# Fitting a nanobody to the charged and greasy patches of a PemK/MazF toxin

The site on this toxin posed a problem of mixed chemistry. Arginines, lysines and aspartates lay close to prolines, isoleucines and stretches of exposed backbone. A binder had to cover the nonpolar patches without stranding a charge or a hydrogen-bonding group away from water.

The target was a type II toxin-antitoxin system PemK/MazF family toxin from a Gammaproteobacteria bacterium: MPLLYQPKPGSIVICDFRGYVAPEMVKTRPVVVLAKSPTHPQLLTVVPISTTQPVPALACHIQLTTSPIPGKVVTCWAKCDMVATVALSRLDRVKVGHRQYDVPTLNPAELTAIKAAVAAALGVP

The starting binder was a 118-residue nanobody: EVQLQASGGGLVQPGGSLRLSCAASGIDIDDYFMSWYRQAPGKQREVVATIYIYDYTKYQDSVEGRFTISRDMAKNTVYLQMNSLKPEDTAVYFCNAEGLLSYDGEYWGQGTQVTVSS

Backbone model:
């Protein structure tokens, strides 16, 4: 089911990055919703989630304790240096079965850590 | 054109093993919810196993522990390893791809017959 309005910050949703240019994210992948656009109801700021262990591990890589796949333990990282603004039309709920969807939600401590890591990636003290 | 080419069916004795393959073209399986279904004569088609993003898997209770779904991204191919086969597993097996995004379609492969003879 496509999204009708901006998901709340801390939501994990699927994002269609196809059509971007490598080494940008170029596949359909889960993302953390970081912020709604304050001025445009069709825009959001997101951070992609990857299962590729970062080497070297940097402050902009946050290992998640919340699984992007409900009911499964997944070792994964928010890639906070890959923060991006995307259209709502790129987003969908996480598919967990035939006609079954979910939107996993980060706990507040994880979202706070991700925001801090994005700020660090941007050079903000 | 999207194509799902299922193969690997056959006749096997109870307790035996088979591996089914589903080679995909026209899609990247990493963007899809990939499943094996089966249909026995006179019965409805039912999902057996599913694999998708981050290699998350789900199994029908009757096959869990005996069947293993996997994928090879370099070959764009999904496999179903079927061990400890029983006569009840006799069916036509179908590969299915359902998009992770609602605007990506759903596709079916041709069936491959699996027969477990007593």
């Amino acid at each position: 089911m496509p999204l009708l309005y901006q998901p709340k910050p801390g939501s994990i949703v699927i994002c269609d990055f196809r059509g971007y240019v490598a080494p940008e994210m170029v596949k359909t992948r889960p993302v953390v919703v970081l912020a709604k656009s304050p001025t445009h109801p069709q825009l959001l700021t997101v951070v992609p989630i990857s299962t590729t262990q970062p080497v070297p591990a940097l402050a902009c890589h946050i290992q998640l304790t919340t699984s992007p796949i409900p009911g499964k333990v997944v070792t994964c990282w928010a890639k906070c240096d890959m923060v991006a603004t995307v259209a709502l039309s790129r987003l969908d709920r996480v598919k967990v079965g035939h006609r079954q969807y979910d939107v996993p939600t980060l706990n507040p401590a994880e979202l706070t850590a991700i925001k801090a890591a994005v700020a660090a990636a941007l050079g903000v003290p | 054109e999207v194509q799902l080419q299922a193969s690997g069916g056959g006749l096997v004795q109870p307790g035996g093993s088979l591996r089914l393959s589903c080679a995909a073209s026209g899609i990247d399986i990493d963007d899809y919810f990939m499943s094996w279904y089966r249909q026995a004569p006179g019965k409805q088609r039912e999902v057996v196993a599913t694999i998708y993003i981050y290699d998350y898997t789900k199994y029908q209770d009757s096959v869990e522990g005996r069947f293993t779904i996997s994928r090879d991204m370099a070959k764009n191919t999904v496999y179903l390893q079927m061990n400890s086969l029983k006569p009840e597993d006799t069916a036509v097996y179908f590969c299915n791809a359902e998009g992770l995004l609602s605007y990506d379609g759903e596709y079916w492969g041709q069936g491959t017959q699996v027969t477990v003879s007593s």

All structures and binding effects here were computed, not measured, and may be mistaken. Numbering runs sequentially along each chain instead of following an antibody scheme. Mutations always refer to the nanobody, and each trial was compared with the baseline, the best design up to that point.

## Around the target's P30 and T28

The first trial, Y54→R in CDR2, ranked far worse. The tyrosine had rested against the target's R29, P30, T51, P68, I69 and V74 and hydrogen-bonded to the backbone of I49. With arginine, no reliable binding arrangement emerged. A positive charge probably suited this largely nonpolar pocket poorly, especially beside R29.

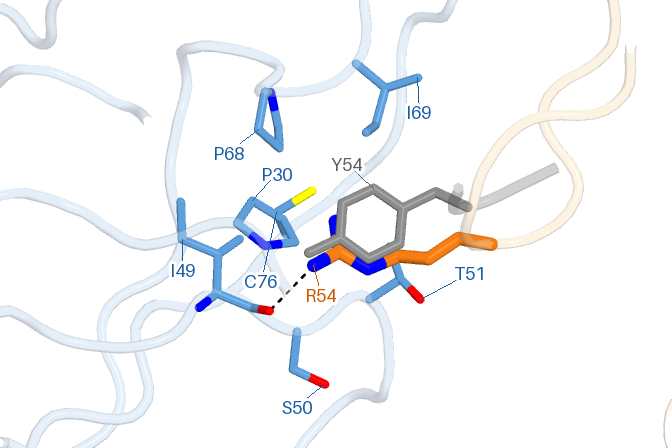
Y54→R near the target's P30, I49, P68 and I69, with the old side chain gray, the new one orange and target residues blue. Here and below, any dashes link polar atoms that lie close in one sampled model; the discussion ignores those that don't recur across predictions.

D31→W in CDR1 sharply reduced predicted binding. The aspartate had touched the target's T28 and hydrogen-bonded to both its side chain and its backbone. The mutant could not be docked with confidence, perhaps because a bulky indole could not replace a small hydrogen-bond acceptor.

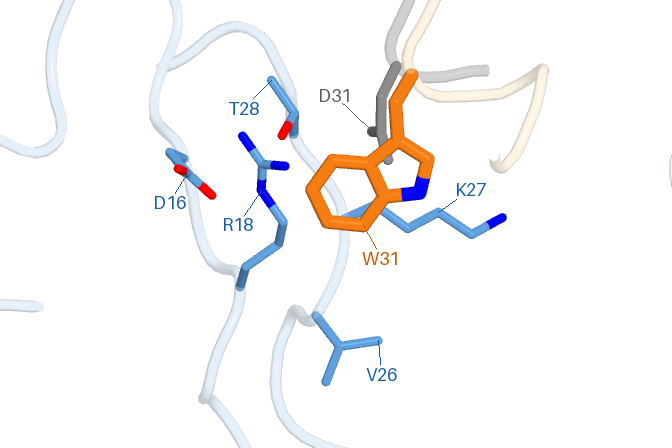
D31→W beside the target's R18, K27 and T28.

With L101→M in CDR3, predicted binding improved. Leucine had contacted the target's D16 and T28, and methionine kept both while reaching I14, L91 and D92. Its longer, unbranched chain seemed better able to follow this uneven surface. M101 entered the baseline.

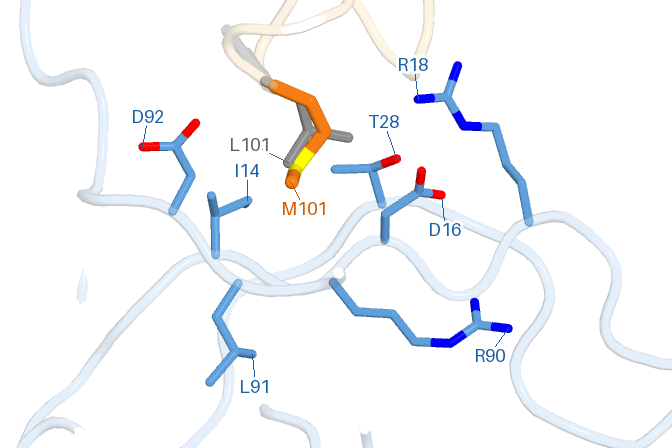
L101→M among the target's I14, D16, T28, L91 and D92.

Y54→F left the ranking about the same. Removing the hydroxyl cost the hydrogen bond to the target's I49 backbone, but the ring stayed against P30, T51, P68 and I69 and added contact with I49 and V74. The ring therefore appeared to matter more than the hydroxyl. The baseline kept tyrosine.

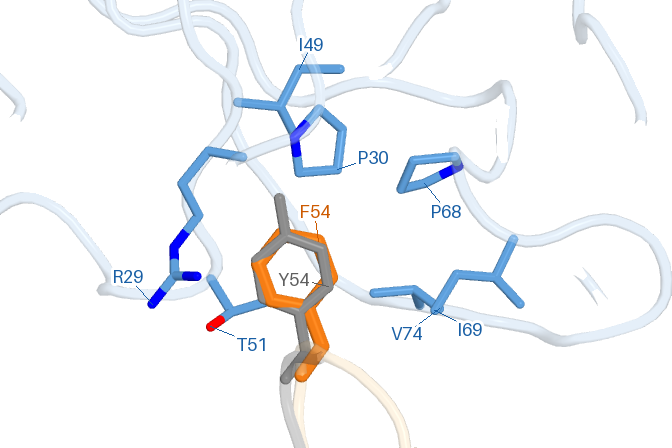
Y54→F with the target's P30, I49, T51, P68, I69 and V74.

Predicted binding was essentially unchanged by D104→W in CDR3. A salt bridge to the target's R18 gave way to packing against D16, R18 and T28. The neighboring binder residue Y103 shifted from the target's D16 toward P2 and S89. Gains and losses may have cancelled, and the mutation was not kept.

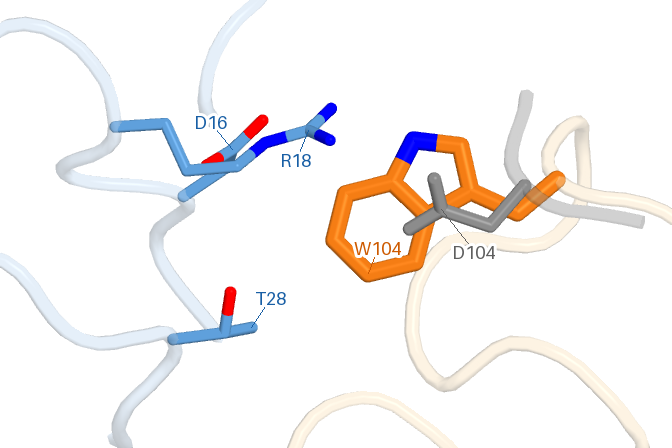
D104→W beside the target's D16, R18 and T28.

## The target's K95 to H98 stretch

F33→Y in CDR1 ranked better. Phenylalanine had lain along the target's K95, V96 and G97. Tyrosine touched only K95, but also hydrogen-bonded to its backbone. Meanwhile, the binder's framework residue V47 met the target's H98, and the binder's Y52 bonded to the H98 backbone. The added hydroxyl plausibly helped seat this whole stretch, and Y33 was carried forward.

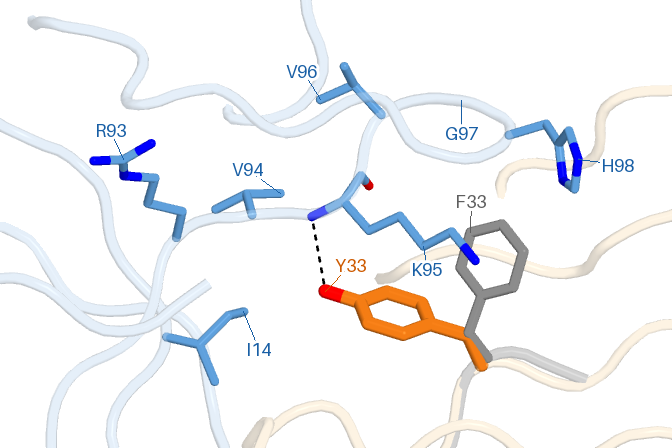
F33→Y along the target's K95, V96, G97 and H98.

Reversing a CDR2 charge with K58→E made no real difference to predicted binding. Lysine had hydrogen-bonded to the backbone of the target's V96, whereas glutamate only grazed G97 and H98. The binder's Y56 gained a hydrogen bond to the target's K72, which may have compensated. Lysine stayed.

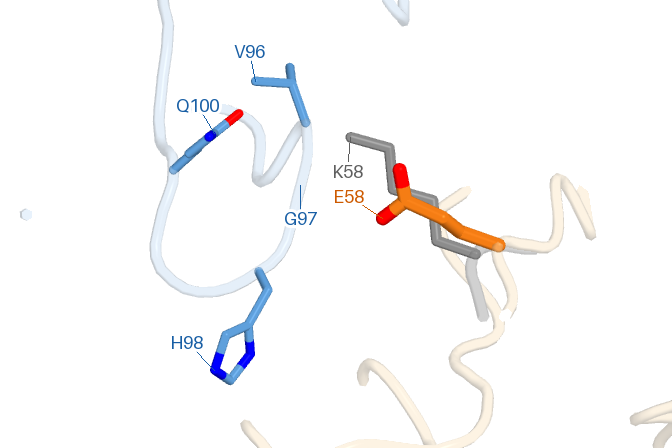
K58→E near the target's V96, G97 and H98.

## The tip of CDR3

Y103→R ranked about level with the baseline and was set aside. Tyrosine had touched and hydrogen-bonded to the target's D16. Arginine formed a salt bridge there and bonded to the S89 backbone, but it also approached the target's R18. Repulsion from that neighbor may have offset the attraction.

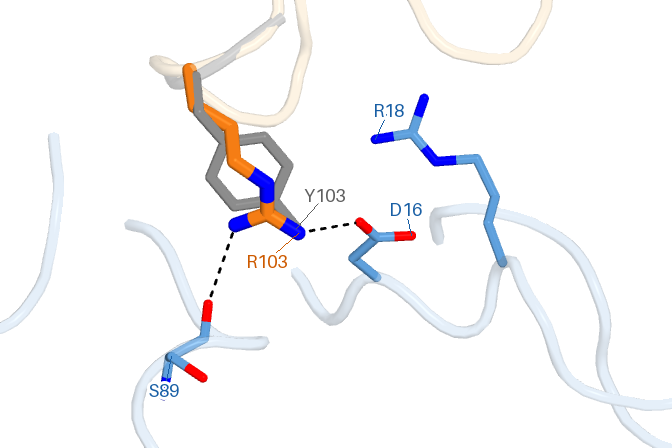
Y103→R with the target's D16, R18 and S89.

S102→D reduced predicted binding. Serine had touched the target's P2 and held D92 through both backbone and side-chain hydrogen bonds. Aspartate kept the backbone bond and engaged the target's M1, but lost the side-chain bond. Unlike a hydroxyl, a carboxylate cannot donate a hydrogen bond to D92, which likely explained the drop.

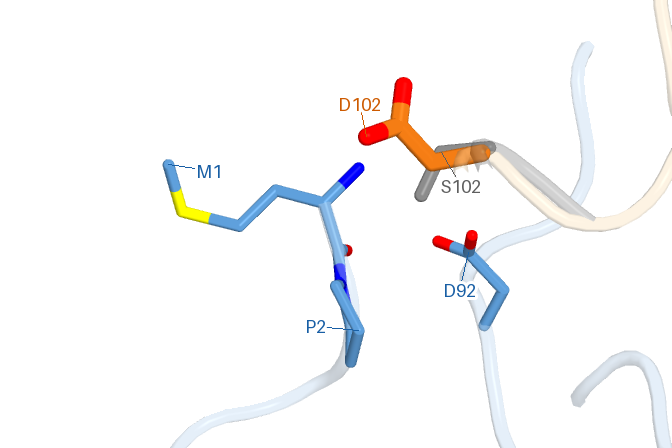
S102→D near the target's M1, P2 and D92.

## Contacts with the target's H98 and D92

The design carrying Y52→S in CDR2 ranked worse. Tyrosine had spanned the target's K95, V96 and G97 and bonded to the H98 backbone, while serine made no lasting contact. The binder's Y33 also lost its backbone bond, and its framework residues Y37 and V47 lost the target's H98. The large ring apparently supported its neighbors as well.

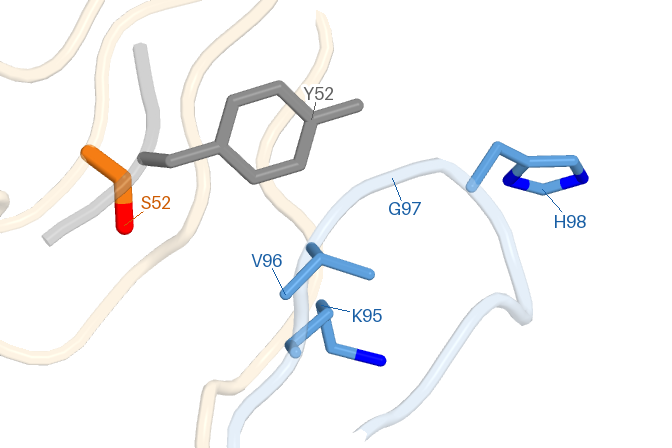
Y52→S beside the target's K95, V96, G97 and H98.

Predicted binding also fell with S102→I. Isoleucine packed against the target's M1, P2 and D92 and kept the backbone bond to D92, but had no hydroxyl to offer. Both replacements at this position had lost the same side-chain bond, suggesting that it was worth more than extra contact with the target's N-terminus.

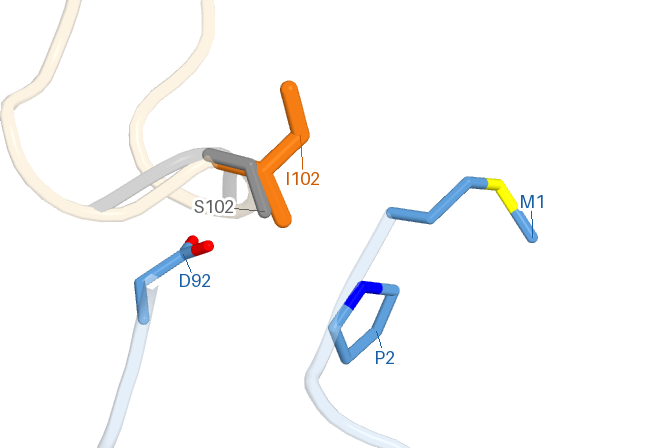
S102→I with the target's M1, P2 and D92.

## Facing the target's K95

Y33→D ranked below the baseline. Aspartate formed a salt bridge with the target's K95, but gave up tyrosine's packing and backbone hydrogen bond there. The binder's Y37 and V47 again lost the target's H98. Pairing the charges seemed a poor exchange for those contacts.

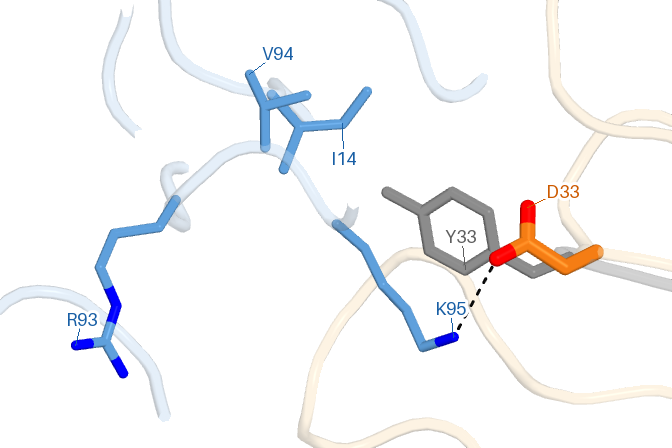
Y33→D near the target's V94 and K95.

A larger ring, Y33→W, lowered predicted binding. Tryptophan covered the target's K95, V96 and G97, much as the original phenylalanine had, and likewise lacked the bond to the K95 backbone. The framework contacts with H98 disappeared too. The position appeared to need a ring with a well-placed hydroxyl more than it needed area.

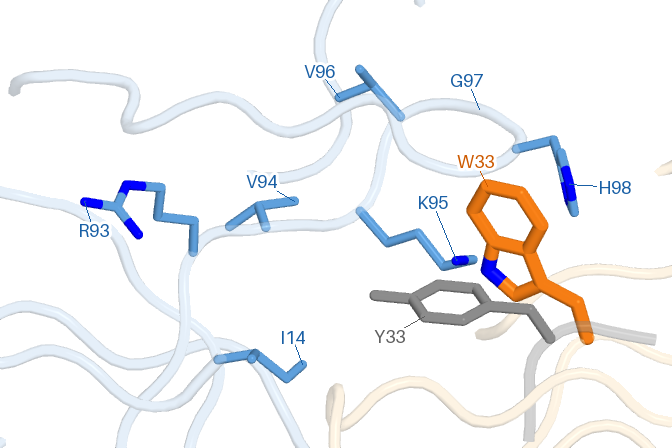
Y33→W along the target's K95, V96, G97 and H98.

## Around the target's D16 and R18

For D104→T, the ranking was worse. The salt bridge to the target's R18 vanished, threonine found no stable partner, and the binder's D31 lost a hydrogen bond to the target's T28. Tryptophan had earlier replaced the bridge with packing, whereas threonine was probably too short to offer anything in return.

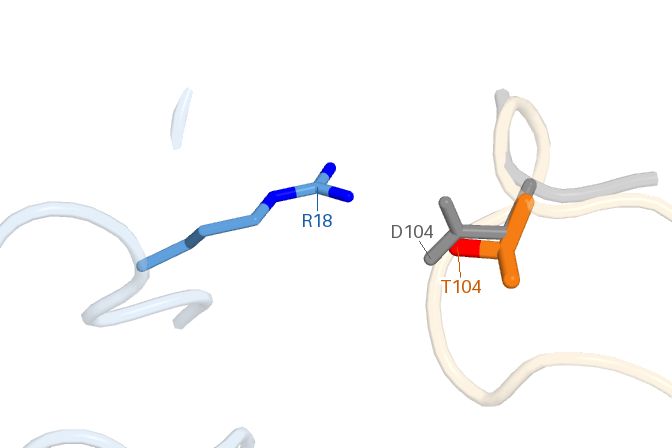
D104→T near the target's R18.

M101→R greatly reduced predicted binding. In this baseline, methionine contacted the target's D16, T28, R90, L91 and D92. Arginine gained a salt bridge to D16 and a bond to the S89 backbone, but abandoned T28, L91 and D92 and came close to the positive R18. The binder's D31 and Y103 each lost a hydrogen bond. The charge likely pulled the side chain away from its snug position and unsettled the nearby loops.

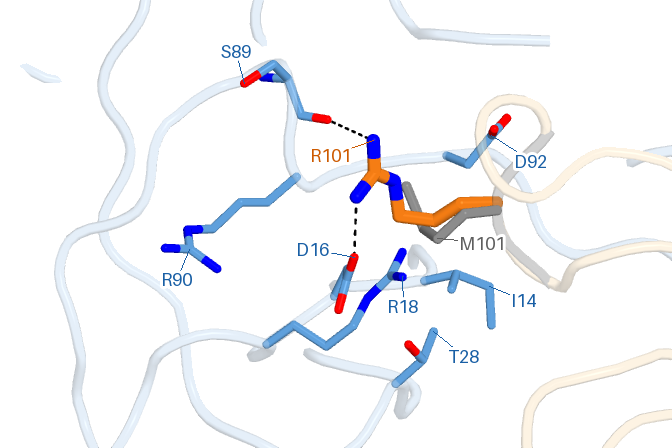
M101→R among the target's D16, R18, T28, S89, R90 and D92.

## Around the target's P30 and I14

The paired CDR2 mutations I53→V/Y54→F improved predicted binding. Isoleucine had touched the target's P30, I69 and V94, while valine touched only P30. Phenylalanine lost the I49 backbone bond, kept tyrosine's packing partners and added the target's C76. The smaller neighbor may have let the ring settle further in. However, Y54→F alone had been neutral on an earlier baseline and I53→V was never tried alone, so neither could take the credit. Both were kept.

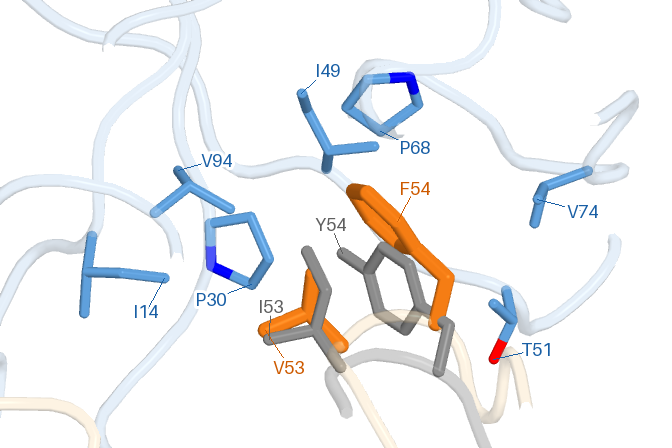
I53→V/Y54→F with the target's P30, I49, T51, P68, V74 and V94.

Y33→G/L100→V, in CDR1 and CDR3, ranked far worse. Glycine lost tyrosine's hold on the target's K95, and valine kept leucine's contact with I14 but not T28. The binder also lost its framework contacts with the target's H98 and the F54 contact with C76. Losing Y33 had been costly before, but the two mutations' shares could not be separated.

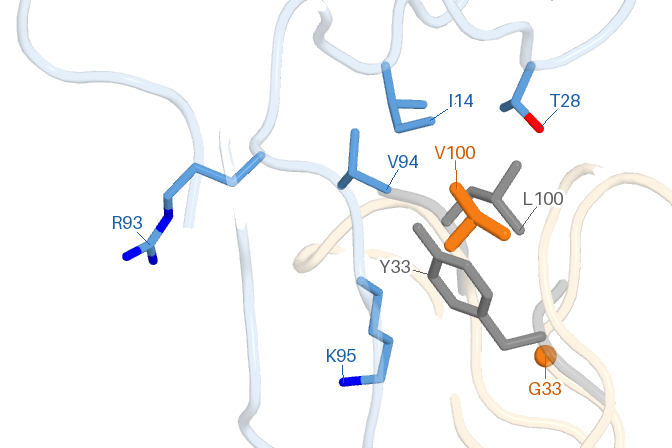
Y33→G/L100→V near the target's I14, T28 and K95.

## What the target wants from a binder

The best design carried F33→Y/I53→V/Y54→F/L101→M. It ranked far better than the start, with a confidently predicted interface: EVQLQASGGGLVQPGGSLRLSCAASGIDIDDYYMSWYRQAPGKQREVVATIYVFDYTKYQDSVEGRFTISRDMAKNTVYLQMNSLKPEDTAVYFCNAEGLMSYDGEYWGQGTQVTVSS

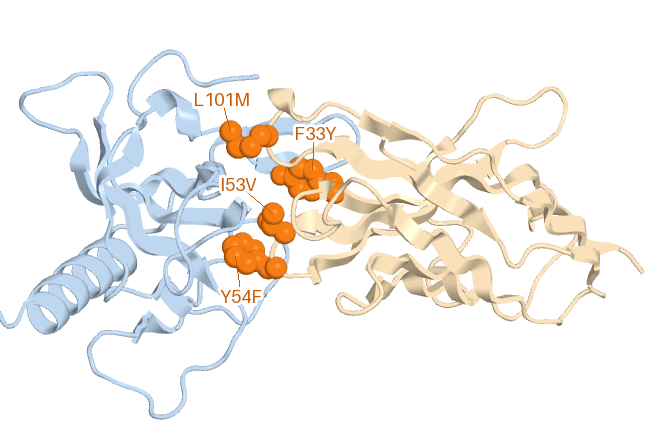
The final complex, with the target pale blue, the binder pale orange and the side chains that differ from the start as orange spheres.

The predictions favored an aromatic ring at binder position 54, in the pocket by the target's P30 and P68, with phenylalanine beside V53 the best combination tried. They favored flexible, uncharged methionine at 101, and tyrosines at 33 and 52 to cover the target's K95 to H98 stretch and bond to its backbone.

Among the binder's polar residues, they supported keeping D31 against the target's T28 and the S102 hydroxyl against D92. Position 104 did equally well with a salt bridge to R18 or broad packing, while 58 and 103 tolerated the substitutions tried. The binder's D28, D30 and E98 paired with the target's K27, R29 and K95, but were never varied.

The predictions argued against arginine at 54 or 101, tryptophan at 31 or 33, and short side chains that lost contact at 33, 52 or 104. A new salt bridge alone never improved predicted binding, so the safer course for this target appeared to be preserving packing and existing hydrogen bonds first.